Side-chain changes in a minibinder for a bacterial molybdenum cofactor carrier

The target, a molybdenum cofactor carrier: MQGKHLATVIQIVSGGQTGADRAALDWAIQQGIAHGGWCPRGRRADEAAPIDMRYHLRETPSDEYAQRTEWNVRDSDGTVIFTYASALTGGSALTLQLAQQYQKPALHIHQACEHPADLLLTFLRQHNIHILNIAGPRAASEPDIGPFVIAVLDQALQRIA

The starting binder, 83 residues long: SQEELARRRAELKRQLEERIDEYADPFMEQIGIEAEIAATGSGVTKRELRARLAVVKAQMREVEQQAKDLEAQLREVRALMAQ

Structure prediction before any mutation:
């Protein structure tokens, strides 16, 4: 028996943070696509409670966000960074720097991109990505990021249905 | 007041973004130094790199603590705003 795929992708990973990370994991669960990734020690996120155990995340030795961001880049085939704003800041900028350091493919998709689902699908096929790391800002920073991530993923899945 | 709490929330968010931005350079430097230590055969060079690494890690610890303090304050302000 095989799980559902998004093109070449068999597993979606993220850091489990609110916003882009959480939207990607929630989407994968809803679609029946395998999910995973690294989260900080203590399952830390921008919430009072630890990240819910329904998210199948492993804990890095550090409780800092940077190490799990690094490990998600290192342990995936490529990274897509979603932002609603066009600029990369904070953790999203670090994600791009880490992808460059590890010589891993990275794609930035923001709300002004034309045909974001086609960009995503082209990226996945071009780099033969099986384990896709999804990154982006927290919900507190960009409240519209979660719906944007879901919309692009939905559209990409619909294109290959 | 709710207005006062909202202004404090906005300021804490800005400060947290600054700490996150400040963390990136030393974190990337740490990764580079660790790779260089692994690649070199020179004991003198390794000692110099380890000394620099210690400085970089100290910078990171300070920024980490400041970010954690800000996140805790943000959680407190958000809880008060919900009352």
């Amino acid at each position: 028996m095989q799980g559902k795929h998004l093109a070449t992708v068999i597993q979606i990973v993220s850091g489990g943070q609110t916003g882009a990370d959480r939207a990607a994991l929630d989407w994968a669960i809803q679609q029946g696509i395998a999910h995973g990734g690294w989260c900080p020690r203590g399952r830390r996120a921008d919430e009072a409670a630890p990240i819910d155990m329904r998210y199948h995340l492993r804990e890095t030795p550090s409780d800092e966000y940077a190490q799990r961001t690094e490990w998600n880049v290192r342990d995936s085939d490529g990274t897509v960074i979603f932002t609603y704003a066009s600029a990369l800041t904070g953790g999203s900028a670090l994600t791009l720097q880490l992808a460059q350091q590890y010589q891993k493919p990275a794609l930035h998709i923001h709300q002004a991109c034309e045909h974001p689902a086609d960009l995503l699908l082209t990226f996945l096929r071009q780099h033969n990505i099986h384990i896709l790391n999804i990154a982006g800002p927290r919900a507190a920073s960009e409240p519209d990021i979660g719906p944007f991530v879901i919309a692009v993923l939905d559209q990409a899945l619909q294109r290959i249905a | 007041s709710q207005e006062e709490l909202a202004r404090r929330r906005a300021e804490l968010k800005r400060q947290l973004e600054e700490r996150i931005d400040e963390y990136a350079d030393p974190f990337m430097e740490q990764i580079g130094i660790e790779a260089e230590i692994a690649a070199t055969g020179s004991g003198v060079t390794k000692r110099e790199l380890r000394a620099r690494l210690a400085v970089v890690k100290a910078q990171m610890r300070e920024v980490e603590q400041q970010a954690k303090d800000l996140e805790a304050q943000l959680r407190e302000v958000r809880a008060l705003m919900a009352q």

The target's site combined charged loops, bearing R44, D46, D63, E64 and R138, with a helical surface that included Y65, A66, A93, L94, Q97 and L98. The binder faced it with two helices. All structures and changes in binding described here came from computation, not experiment.

The first mutant, I31→V + E64→N, was predicted to bind far better than the start. On helix 2, the binder's E64 had sat close to the target's own E64. Asparagine removed that pairing of negative charges and hydrogen-bonded to target R44 and D63. On helix 1, position 31 moved from target E70 to Q101. Relief of repulsion is a plausible explanation, though neither mutation was tried alone. Both were carried forward.

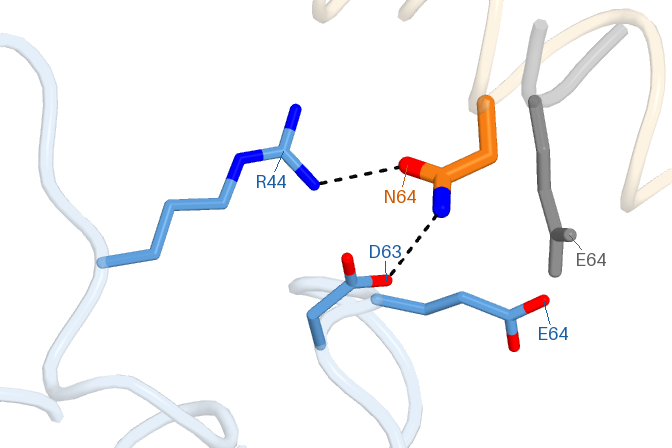
Binder E64→N, with the old side chain in gray, the new one in orange, and target R44, D63 and E64 in blue. Here and below, any dashes link polar atoms that lie close in one sampled model; a bond that most other predictions lack is treated as absent in the text.

With K68→M + E71→F, computed binding fell far below the best design so far. These helix 2 residues had formed salt bridges, K68 with target D63 and E71 with target R44. Hydrophobic replacements cannot pair charges, which may be why the mutant could not be placed reliably on the target.

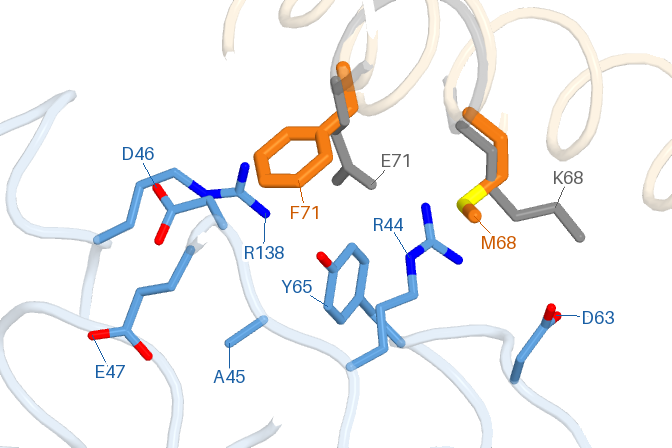
Binder K68→M + E71→F, overlaid on the earlier pose near target R44, D63 and Y65.

I20→F + K68→G was predicted to be very harmful. Phenylalanine on helix 1 rested against target Y65 and R138, where isoleucine had only grazed R138. Glycine, however, gave up the salt bridge to target D63, and it tends to destabilize helices. Those costs may have outweighed the added packing.

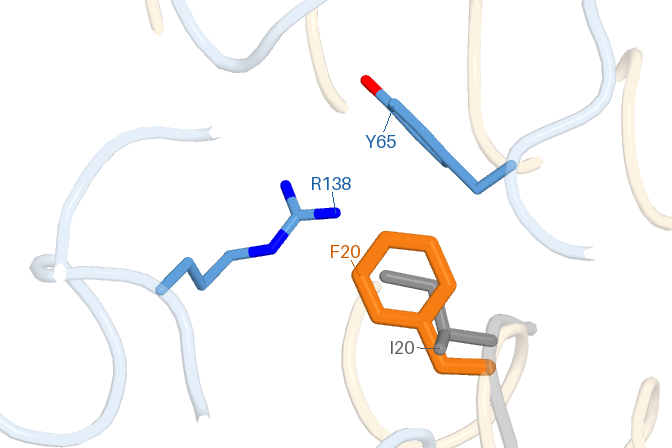
Binder I20→F beside target Y65 and R138.

The modelled interface improved with E17→H + M28→I + M60→A. On helix 1, histidine traded a hydrogen bond to target S141 for packing on D46 and A140 and a backbone hydrogen bond with R138. Isoleucine sat on target A93 and L94, whereas methionine had reached L94, Q97 and L98. Position 60, on helix 2, had little contact to lose. The binder also shifted, bringing its I20 against target D46 and R138 and its D21 into a salt bridge with that arginine. The gain may reflect this new seating as a whole. All three mutations were kept.

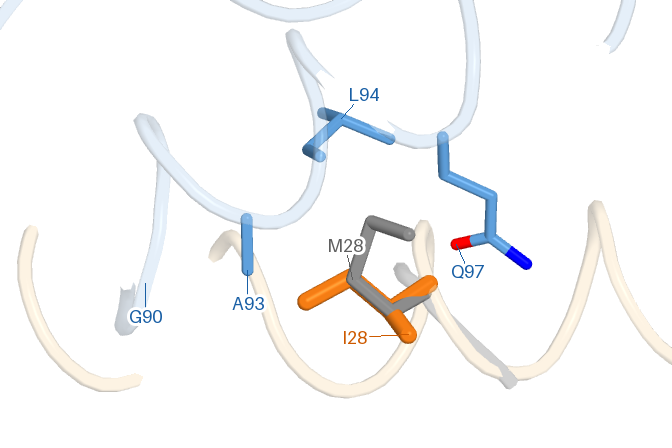
Binder M28→I near target A93, L94 and Q97, with the old binder overlaid on the new pose.

L16→F + R61→N + A67→W scored far below the best design so far. All three original residues had only brushed the target. Phenylalanine now met target D46, tryptophan met target Y65 and R138, and asparagine made no lasting contact. Meanwhile, binder H17 and I20 lost their packing on target D46, and I20 also left target Y65. The large rings may have displaced more useful contacts.

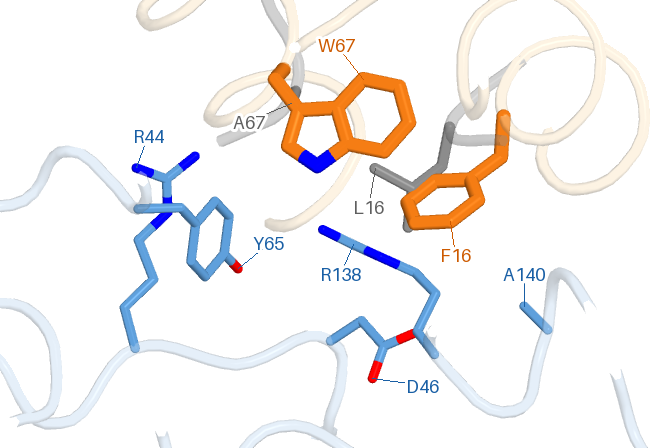
Binder L16→F + A67→W near target D46, Y65 and R138, with the old binder overlaid on the new pose.

Computed binding dropped sharply for I20→Q + I28→V + E71→L, and no dependable bound structure emerged. The mutations put a polar group where binder I20 had packed, shortened the side chain on target A93 and L94, and removed the charge facing target R44. Any of these could have contributed.

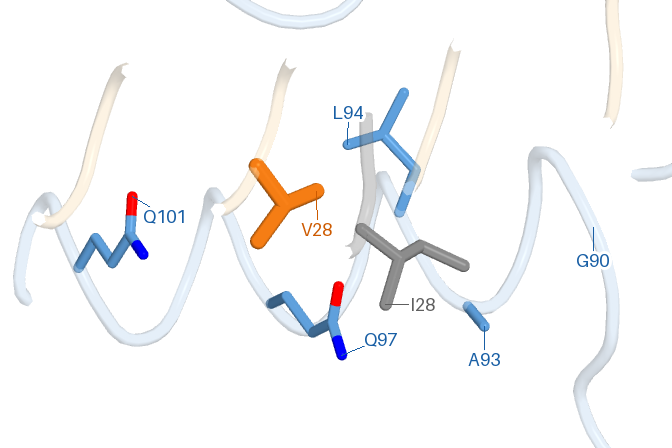
Binder I28→V near target A93, L94 and Q97.

F27→P + E71→R was predicted to bind much worse, with its placement left uncertain. Binder F27 had rested on target A66 and L94, and proline there could distort helix 1. Arginine at 71 would replace the attraction to target R44 with a like charge.

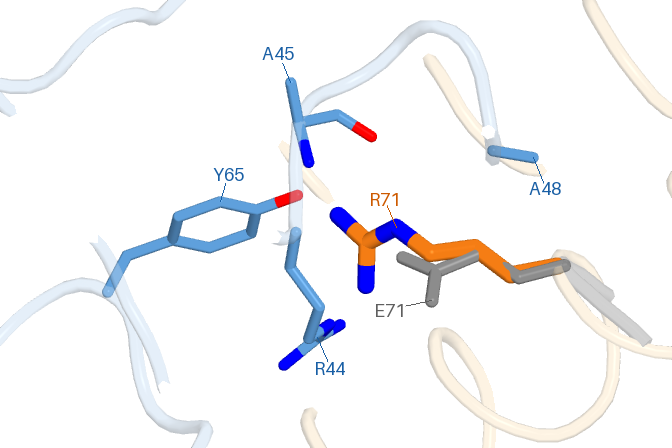
Binder E71→R, overlaid on the earlier pose near target R44, A48 and Y65.

With I28→G + E71→D, the modelled interface deteriorated badly, leaving no trustworthy arrangement to inspect. Glycine removed the side chain that had met target A93 and L94. Aspartate kept the negative charge but, being shorter, might reach target R44 less easily. The two effects could not be separated.

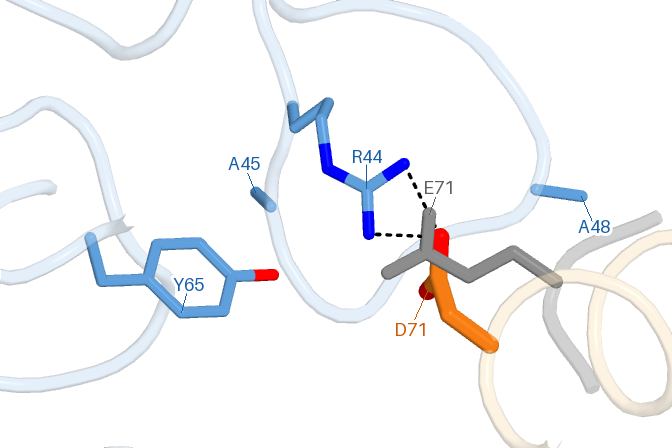
Binder E71→D near target R44, A48 and Y65.

Y23→R + A24→T + I28→Y scored far lower and could not be positioned with confidence. The original helix 1 residues had lain against the target, Y23 on its E64, A24 on its G90, and I28 on its A93 and L94. Extra bulk at 24 and 28 may have prevented such a close approach.

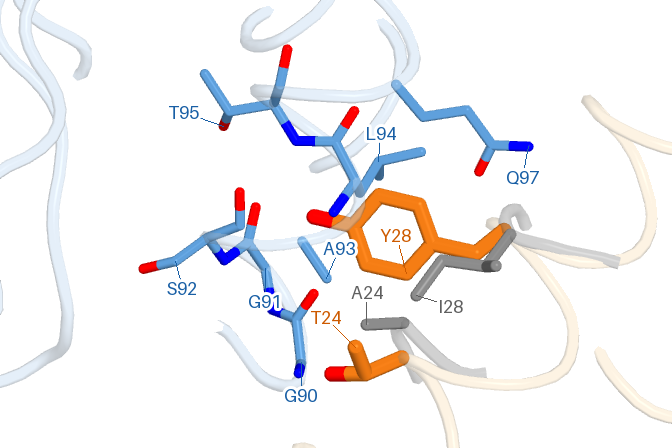
Binder A24→T + I28→Y, overlaid on the earlier pose near target G90, A93 and L94.

H17→D + Y23→H was predicted to be harmless, with binding about level. Aspartate formed a salt bridge with target R138, and histidine at 23 added a hydrogen bond to target E64. As the binder shifted, its D21 and I20 lost their hold on target R138. Gains and losses apparently balanced, and the pair was not adopted.

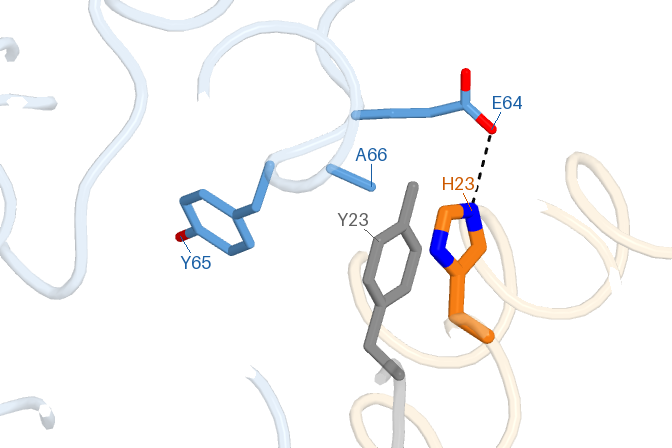
Binder Y23→H beside target E64, Y65 and A66.

L16→K + I28→L + L74→Q sent computed binding steeply down. Lysine gained a salt bridge to target D46, leucine at 28 exchanged target A93 for Q97 and L98, and glutamine on helix 2 let go of target A48. Binder H17 and I20 also lost packing, so the new charge pair seems to have been poor compensation.

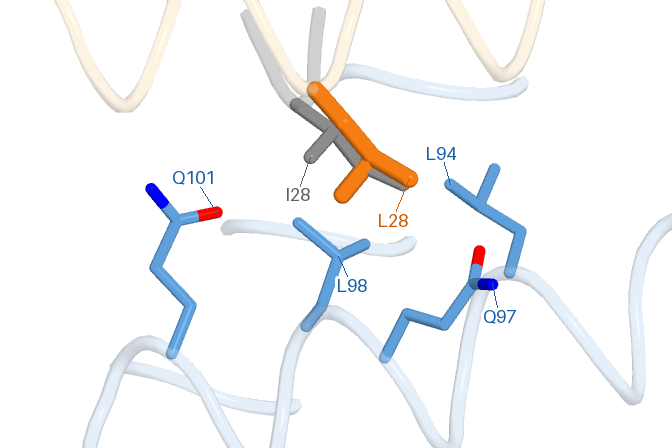
Binder I28→L near target L94, Q97 and L98, with the old binder overlaid on the new pose.

The mutant H17→E + V31→Y + E71→Q was predicted to bind worse. Tyrosine made new contacts, including a hydrogen bond to target E70, but glutamate at 17 found no steady partner. Glutamine at 71 replaced a salt bridge with hydrogen bonds to target R44 and Y65, and binder D21 lost its bridge to target R138. A looser grip on the charged loops may explain the decline.

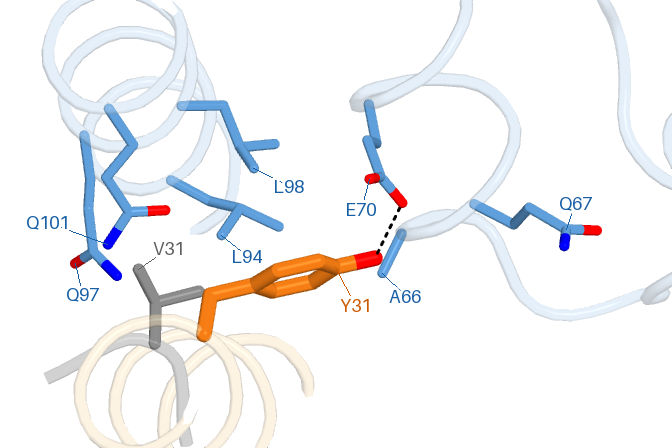
Binder V31→Y near target E70, L94, L98 and Q101.

For K68→E + E71→V + R78→G, the modelled interface deteriorated severely, and no convincing bound position was found. The mutations reversed the charge facing target D63, removed the one facing target R44, and deleted the side chain that had hydrogen-bonded to the backbone of target E47 and A48. Helix 2 probably lost much of its attachment.

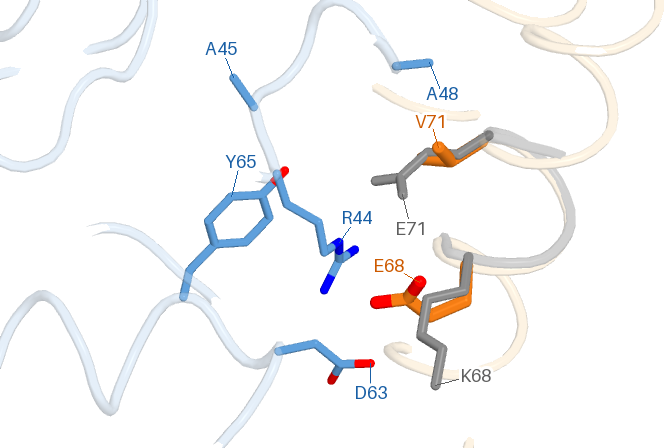
Binder K68→E + E71→V, overlaid on the earlier pose near target R44, A48 and D63.

N64→Y + L74→S scored far below the best design so far, and its position on the target was unresolved. Tyrosine may be too large to reproduce asparagine's hydrogen bonds to target R44 and D63, while serine offers little to replace leucine's packing on target A48.

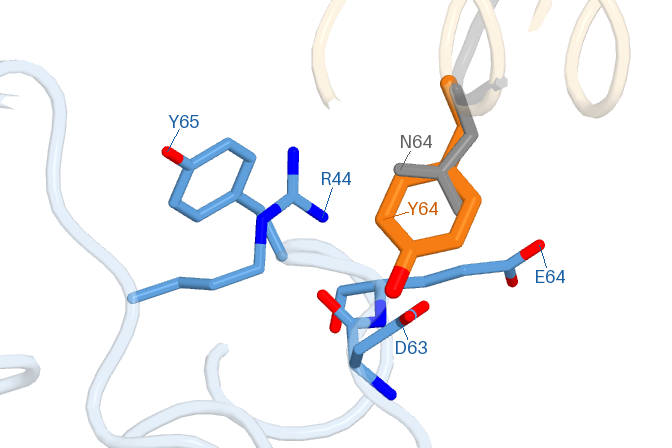
Binder N64→Y, overlaid on the earlier pose near target R44, D63 and E64.

L16→G + I20→L + L74→F was predicted to be harmful. Position 16 lost only a glancing contact, but leucine at 20 merely skimmed the target where isoleucine had fitted against its D46, Y65 and R138. Phenylalanine at 74 left target A48, and binder H17 and D21 lost their bonds to target R138. Shape may matter here as well as hydrophobicity.

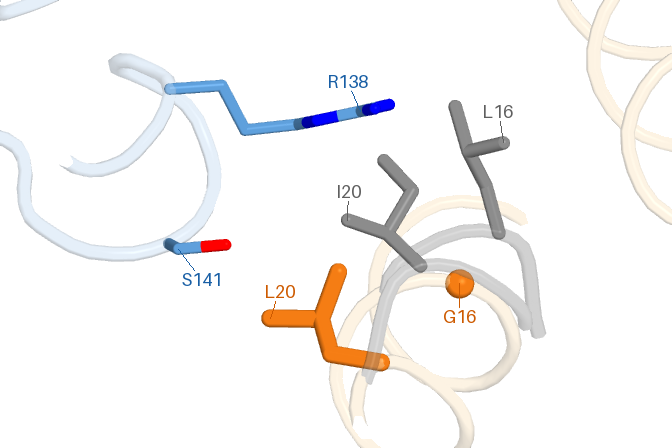
Binder L16→G + I20→L near target R138 and S141, with the old binder overlaid on the new pose.

With F27→A + R75→V, computed binding went up greatly. Alanine kept only faint contact with target A66 and L94, while position 75, on helix 2, hardly reached target A48 before or after. Binder Y23 gained a hydrogen bond to the backbone of target A66. Removing the neighbouring ring may have let that tyrosine settle, but the contacts do not fully explain so large a gain. Both mutations were kept.

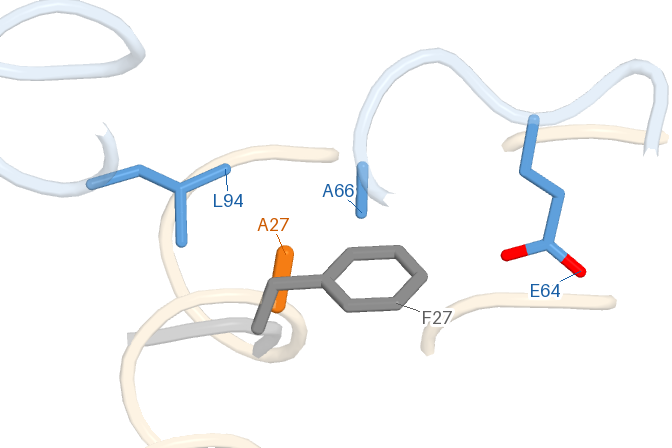
Binder F27→A near target E64, A66 and L94.

The best design overall carried E17→H + F27→A + M28→I + I31→V + M60→A + E64→N + R75→V. It had a confidently modelled interface and was predicted to bind far better than the start.

Its sequence: SQEELARRRAELKRQLHERIDEYADPAIEQVGIEAEIAATGSGVTKRELRARLAVVKAQAREVNQQAKDLEAQLVEVRALMAQ

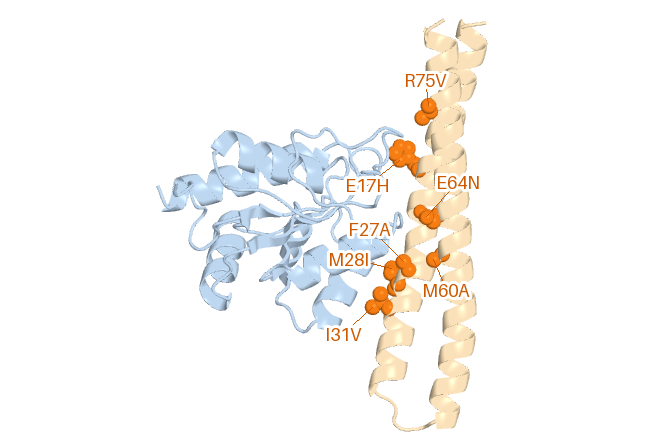
The final complex, with the target in pale blue, the binder in pale orange, and side chains that differ from the start as orange spheres.

On the binder's helix 2, the predictions favor polar side chains matched to the target's loops: a neutral asparagine at 64 for target R44 and D63, lysine at 68 for target D63, and glutamate at 71 for target R44. Beyond these, binder L74 and R78 held the loop around target A48.

On helix 1, they favor histidine at 17, isoleucine at 20 and aspartate at 21 around target R138, with tyrosine at 23 bonding to target E64 and A66, although aspartate at 17 with histidine at 23 did about as well. Facing the target's G90 to L98, the preferred residues were compact and nonpolar: alanine at 24 and 27, isoleucine at 28 and valine at 31.

Because mutations came in groups, these individual preferences remain inferences. The predictions argue against an acid at binder position 64, lost or reversed charges at 68 and 71, glycine or proline within the contacting helices, and new contacts that come at the expense of the packing around target D46, Y65 and R138.